Student: I want to learn what makes one binder better than another, beginning from the design we start with. These are the two chains, numbered in order from the first residue.
Target sequence: MENLIRDYLIGKTFAVVGASRNPSKFGYQVFRNLLMRGKTVYPINPNIDEIDGIKVYKSIIEIPEVPFGAHFIVPPTVTEKVLEDVIKKGINYVWMQPGSESKRAIELCKNNGINVIYNRCILQIPV
Starting binder sequence: KLMTPKQLRILKLIMRRFGYKDWYGEDGVGEEELEDFEEEDVAEVAALTDEEAAALAKEIIKQNQ

Predicted starting complex, target first:
Amino acid sequence: MENLIRDYLIGKTFAVVGASRNPSKFGYQVFRNLLMRGKTVYPINPNIDEIDGIKVYKSIIEIPEVPFGAHFIVPPTVTEKVLEDVIKKGINYVWMQPGSESKRAIELCKNNGINVIYNRCILQIPV
Amino acid sequence: KLMTPKQLRILKLIMRRFGYKDWYGEDGVGEEELEDFEEEDVAEVAALTDEEAAALAKEIIKQNQ
């Protein structure tokens, strides 16, 4: 797991599924954390148009490139559904924040050769 | 530093309480069943105010940095 986290954090481009406008929510905090690490971030939320002047995409498919990784801060059933788009897009790294994972979602990543991080919180790792 | 199994379970419950509202639109409330959570942990988090739950999540994260 530690080597996988290191490889993830070396990546430069990320989708953030469940990014939020509200600073008190984990979806915002993770979005800001990746920006503070110097990453290019594509926030994904079907009900938000922008966060801090950054365009929000309705889906992963709409991103104009293939991100290195996808970070999840959503309900597990949403994670499972959006993983279909991750597979189609060709994203090879996934991090499911605590509470966003399910056994089915983790198994889907593994069965499709996607490197998956779970049961770990990125906010615990110094920038 | 790794969270204890209890800290991880509690953090997951707090994340579900706060982390889903924007995704589901205007009311911000999602429909998710509490799979594989123990009643003791569910009751513990339900007894917390929003302020207490947010502070607990922050403390769990801080303790394991």
What is the target, and how does the binder sit on it?

Tutor: The target is a CoA-binding protein from a Spirochaetota bacterium, and the chain shown may be one domain of it. Everything here, structures and outcomes alike, is computed; nothing is a laboratory measurement.

In the model, the binder's helix 1 does most of the work. Its Leu8, Leu11, Lys12 and Met15 gather around the target's Pro98, and Lys12 also forms a salt bridge with the target's Glu101. Further along, the binder's Trp23 sits among the target's Val17, Gly18, Ile44, Asn45, Pro46, Val74, Val78 and Val82. Helix 3 adds Ala57 and Ile61 against the target's Phe26, and the binder's tail reaches the target's Leu123 and Gln124.

Student: Take K12L first. Lys12 packs against the target's Pro98, Gly99 and Glu101, pairs its charge with Glu101 and hydrogen-bonds to Asn119. What happens with leucine there?

Tutor: K12L is predicted to be strongly deleterious, so the starting design remains the working design. The model finds no placement it can trust, which leaves no new contacts to read. The likely reason is that leucine cannot replace the lysine's charge beside an acidic residue.

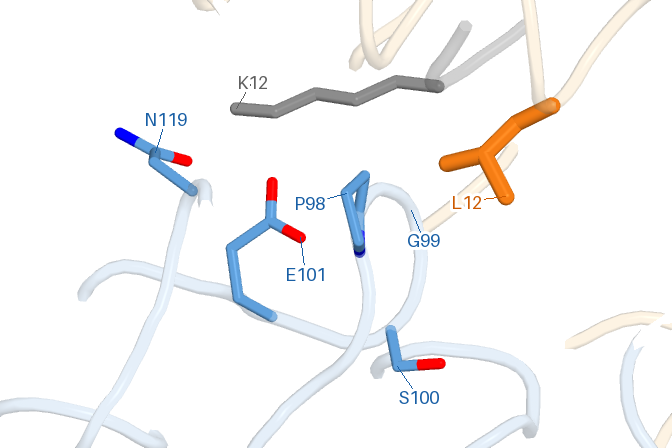
Close-up of K12L, the variant laid onto the earlier design's pose, with the old side chain gray, the new one orange, and the target's Pro98, Gly99, Ser100, Glu101 and Asn119 blue. Throughout, dashed lines are the polar contacts of just the one model drawn; a bond that most other predictions lack is treated as absent in the text.

Student: Next is Y24E, also in helix 1. Tyr24 lies against the target's Pro75 and Val78.

Tutor: This swap is predicted to be neutral, and the working design is unchanged. Glu24 has only a marginal contact with the target's Asn47. Elsewhere, the binder's Asp22 loses its salt bridge with the target's Lys25, and Trp23 loses its backbone hydrogen bond to Asn47. The contacts alone would suggest a cost, so they don't explain the level result.

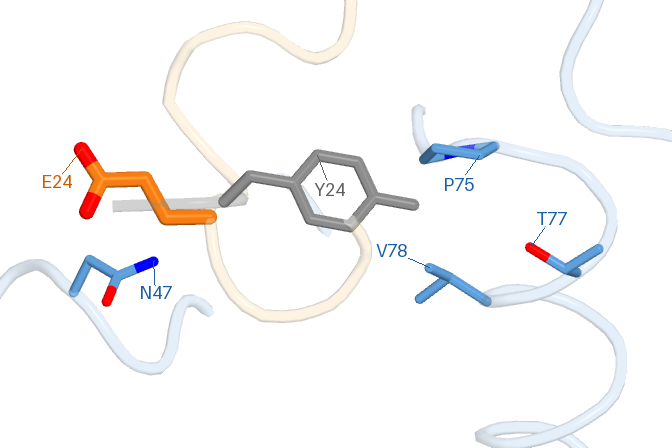
Close-up of Y24E with the target's Asn47, Pro75, Thr77 and Val78.

Student: What about L2P? Leu2 is in the loop before helix 1 and rests on the target's Arg120.

Tutor: It ranks level with the working design, which stays. Pro2 has no lasting contact with the target. The binder's Phe18 gains a backbone hydrogen bond to Lys25, while Asp22 loses its salt bridge there and Glu32 loses its contacts with Pro75 and Thr77. Perhaps a greasy side chain beside a charged arginine had little to lose.

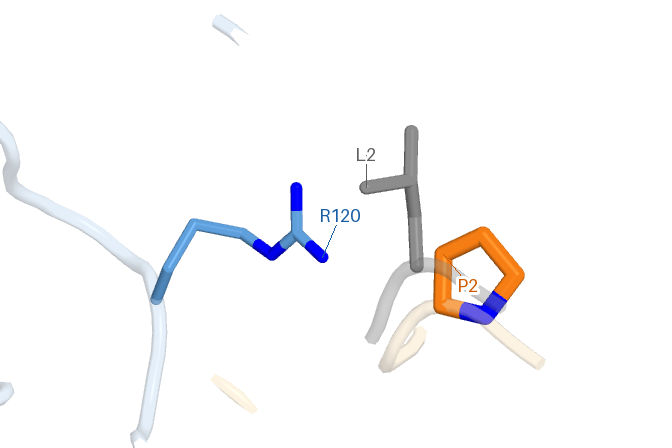
Close-up of L2P with the target's Arg120.

Student: Back to position 12 with K12I, still replacing the lysine that touches Pro98, Gly99, Glu101 and Asn119. Does a branched side chain change the picture?

Tutor: K12I is expected to reduce affinity, though by less than K12L, and the working design stands. Ile12 keeps the packing on Pro98 and Gly99 but loses the salt bridge and the hydrogen bond. The binder's Arg16 now hydrogen-bonds to the backbone of Glu101, evidently without making up the difference. Both results fit a need for positive charge here.

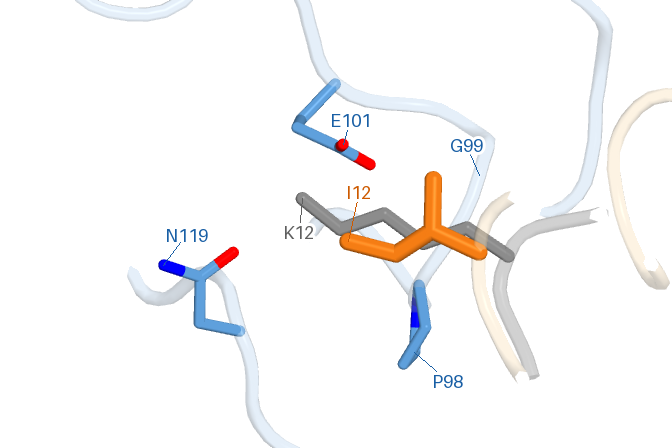
Close-up of K12I with the target's Pro98, Gly99, Glu101 and Asn119.

Student: D36E keeps the charge and lengthens the side chain. Asp36, in a loop, makes only slight contact with the target's Lys103.

Tutor: No real change is predicted, and the working design is kept. Glu36 has no steady contact with the target. Since the original contact was so faint, its loss plausibly matters little.

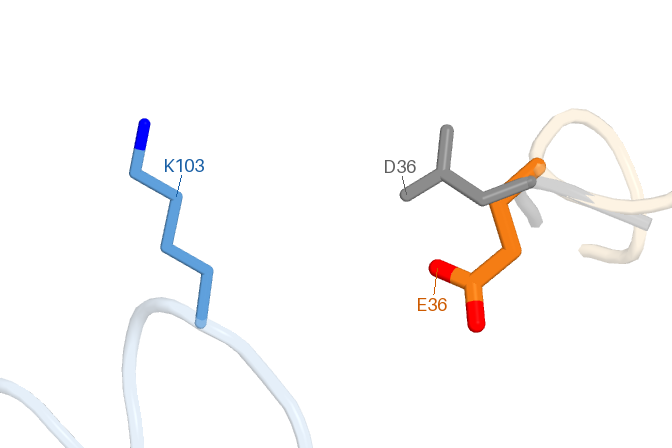
Close-up of D36E with the target's Lys103.

Student: Then L2N, which puts a polar side chain where Leu2 rests on Arg120.

Tutor: By the score, the two designs are about equal, so nothing is carried forward. Asn2 only grazes Arg120. As with L2P, losing the leucine's packing has no clear predicted cost, which suggests that this end of the binder contributes little.

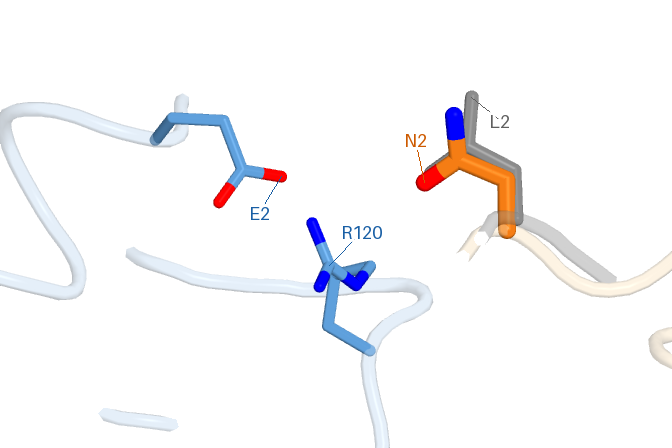
Close-up of L2N with the target's Glu2 and Arg120.

Student: How about E32R, a reversal of charge? Glu32 is in the loop after helix 1, against the target's Pro75, Pro76 and Thr77, with a hydrogen bond to Thr77.

Tutor: It is predicted to be neutral, and the working design does not change. Arg32 makes no steady contact with the target. The loss of those contacts has no visible price, and the model doesn't show why.

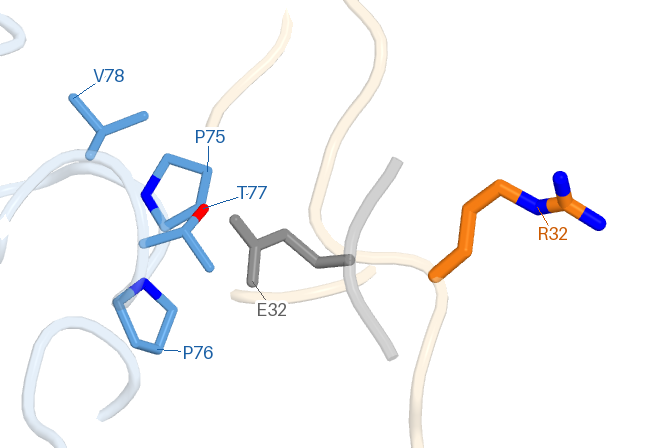
Close-up of E32R with the target's Pro75, Pro76, Thr77 and Val78.

Student: N64T is near the end of helix 3, where the backbone of Asn64 hydrogen-bonds to the target's Gln124.

Tutor: The modelled interaction is neither clearly stronger nor clearly weaker, so the working design stays. Thr64 still hydrogen-bonds to Gln124 and also packs on it, while Asp22 loses its salt bridge with Lys25. One small polar residue standing in for another probably explains the tie.

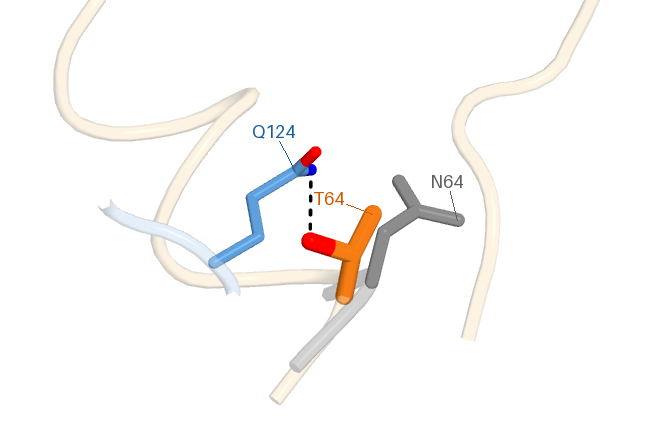
Close-up of N64T with the target's Gln124.

Student: I61V trims a greasy side chain slightly. Ile61, in helix 3, touches the target's Phe26, Cys121, Leu123 and Gln124.

Tutor: This design ranks about the same, and the swap is not kept. Val61 holds on to Phe26 and Leu123 but gives up Cys121 and Gln124. The binder's Leu11 now reaches Phe26, and Phe18 gains a backbone hydrogen bond to Lys25; Asp22 loses its salt bridge and Asn64 its backbone hydrogen bond. Valine is likely similar enough to keep the essential greasy contact.

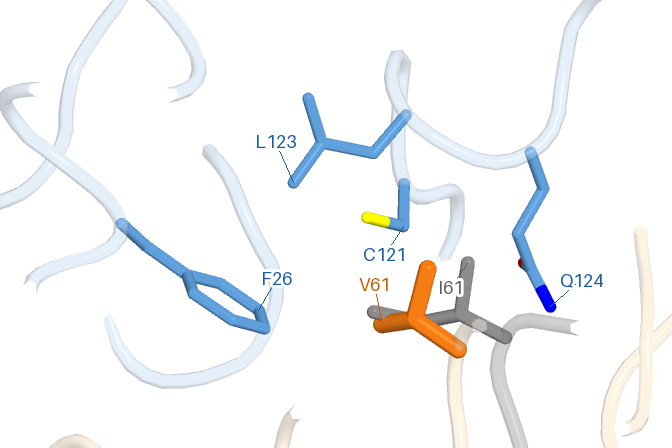
Close-up of I61V with the target's Phe26, Cys121, Leu123 and Gln124.

Student: And L11E? Leu11, in helix 1, packs against the target's Pro98.

Tutor: L11E ranks far lower, so the working design is untouched. The model settles on no reliable placement, and there are no new contacts to describe. A likely cause is a charged side chain taking a greasy one's place against proline.

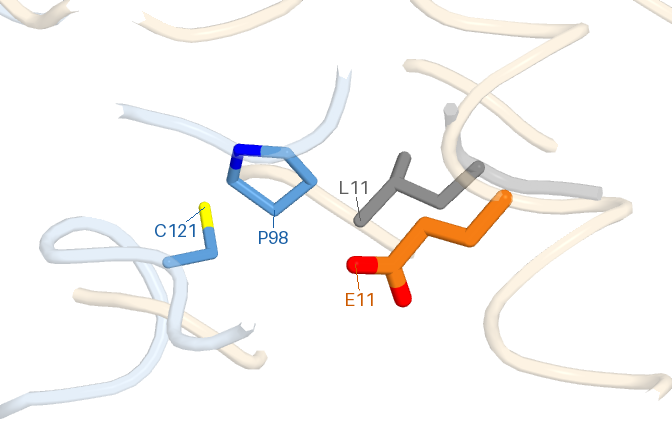
Close-up of L11E, the variant laid onto the earlier design's pose, with the target's Pro98 and Cys121.

Student: A54F goes the other way, from small to large. Ala54, in helix 3, has no steady contact with the target.

Tutor: A54F is predicted to be beneficial, and it becomes the working design. Phe54 packs on the target's Ser24 and Phe26. The gain plausibly comes from a large aromatic side chain adding greasy contact where alanine was too short.

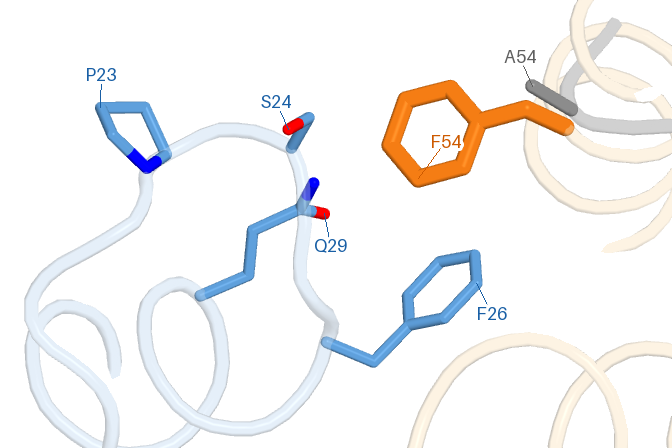
Close-up of A54F with the target's Pro23, Ser24, Phe26 and Gln29.

Student: With Phe54 in place, consider Y20R. Tyr20, in helix 1, packs on the target's Val74 and Pro75, and its side chain hydrogen-bonds to the backbone of Gly99.

Tutor: The swap leaves the prediction about level, and the design with Phe54 is retained. Arg20 makes only slight contact with Pro75, while the binder's Phe18 now packs on Lys25. That new contact may offset part of the loss, but the contacts don't settle it.

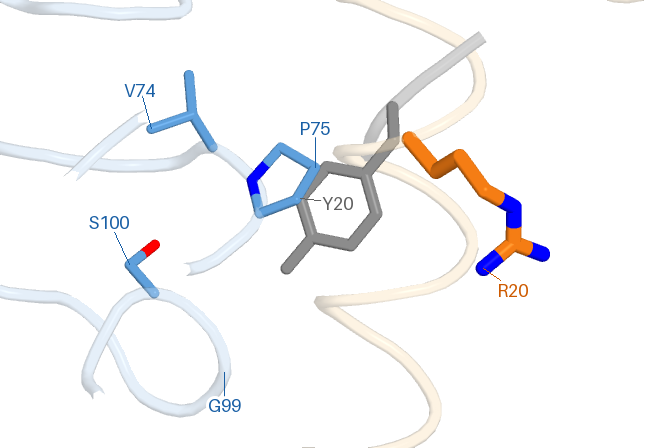
Close-up of Y20R with the target's Val74, Pro75, Gly99 and Ser100.

Student: F18E gives up an aromatic ring. Phe18, also in helix 1, packs on the target's Phe26, and its backbone hydrogen-bonds to Lys25.

Tutor: F18E is expected to enhance affinity by a large margin, and it joins A54F in the working design. Glu18 packs on Lys25 and Phe26, and its side chain hydrogen-bonds to the backbone of Phe26. A negative charge beside the target's positive lysine is the likely advantage.

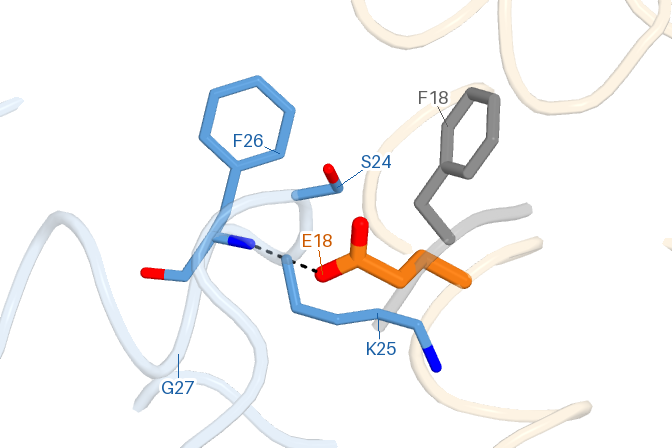
Close-up of F18E with the target's Ser24, Lys25, Phe26 and Gly27.

Student: K58Q removes a charge from helix 3, where Lys58 packs on Phe26.

Tutor: K58Q is inferior by the score, so Lys58 stays in the working design. Gln58 still packs on Phe26, and the binder's Glu32 even gains packing on Thr77. The listed contacts therefore don't account for the drop.

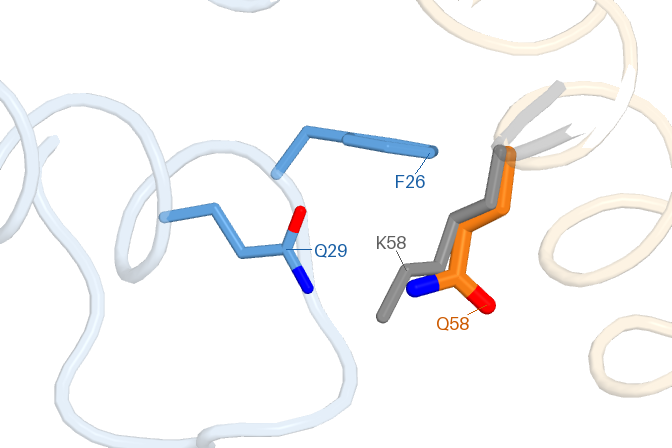
Close-up of K58Q with the target's Phe26 and Gln29.

Student: D50P is in helix 3 too, but Asp50 has no steady contact with the target. Does it matter?

Tutor: It does: the modelled interaction becomes much weaker, and the working design is kept. Pro50 touches nothing on the target either. Elsewhere, Lys1 loses its backbone hydrogen bond to Gln124, Arg16 its packing on Gly99, and Glu18 its packing on Lys25, although Tyr20 gains contact with Ile73 and Val74. Proline tends to disrupt helices, so the damage probably comes through the binder's own shape.

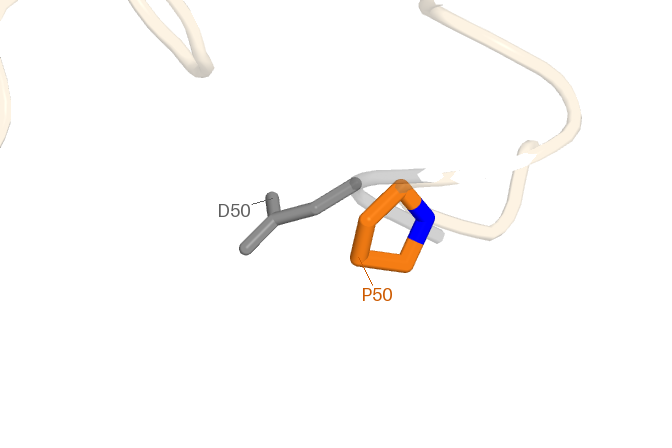
Close-up of D50P, where no target residue is close enough to be drawn.

Student: Finally for position 32, E32M. In the working design, the side chain of Glu32 hydrogen-bonds to the backbone of Thr77 but lies near the target's Glu80, which has the same charge.

Tutor: E32M is predicted to be neutral, and Glu32 stays. Met32 has no steady contact with the target. Arg16 gains a salt bridge with Glu101 and hydrogen bonds to the backbones of Gly99 and Glu101, while Trp23 loses its packing on Gly18. Losing a hydrogen bond and relieving a charge clash may roughly cancel.

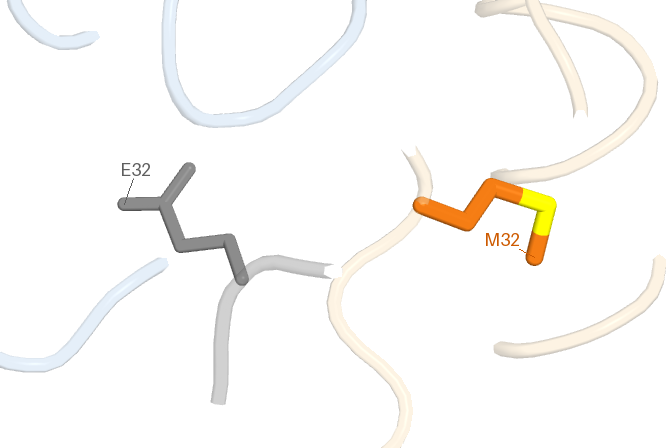
Close-up of E32M, the old binder laid onto the new pose, where no target residue is close enough to be drawn.

Student: So which design comes out on top?

Tutor: It is the one carrying A54F and F18E, predicted to be far superior to the starting design.
Final binder sequence: KLMTPKQLRILKLIMRREGYKDWYGEDGVGEEELEDFEEEDVAEVAALTDEEAFALAKEIIKQNQ

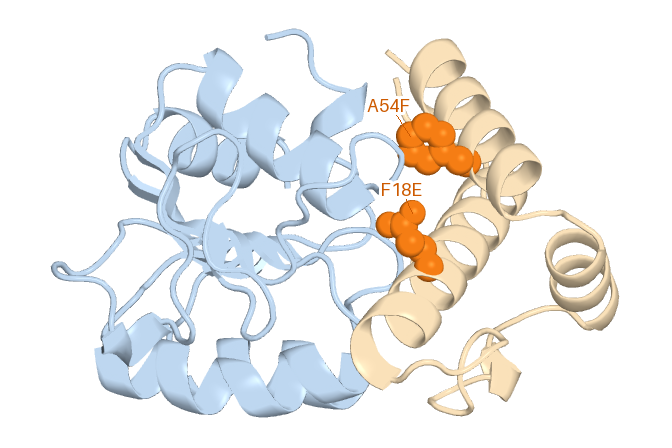
The whole final complex, with the target pale blue, the binder pale orange, and the side chains that differ from the start shown as orange spheres.

Student: What does this target want from a binder, then?

Tutor: The predictions favor four things. At position 12, keep a lysine facing the target's Glu101, since both greasy replacements rank lower. At position 11, keep a greasy side chain against Pro98 and avoid a negative charge. At position 54, use a large aromatic near Ser24 and Phe26. At position 18, use a glutamate beside Lys25; that gain is seen with Phe54 already present.

They also favor lysine over glutamine at position 58, for reasons that remain unclear, and no proline at position 50 in helix 3, even though that residue never touches the target. Positions 2, 20, 24, 32, 36, 61 and 64 tolerate the swaps tried, so a visible contact is no proof of importance. Trp23, Leu8 and Met15 look central in the model, with greasy side chains against the target, but no swap tests them here.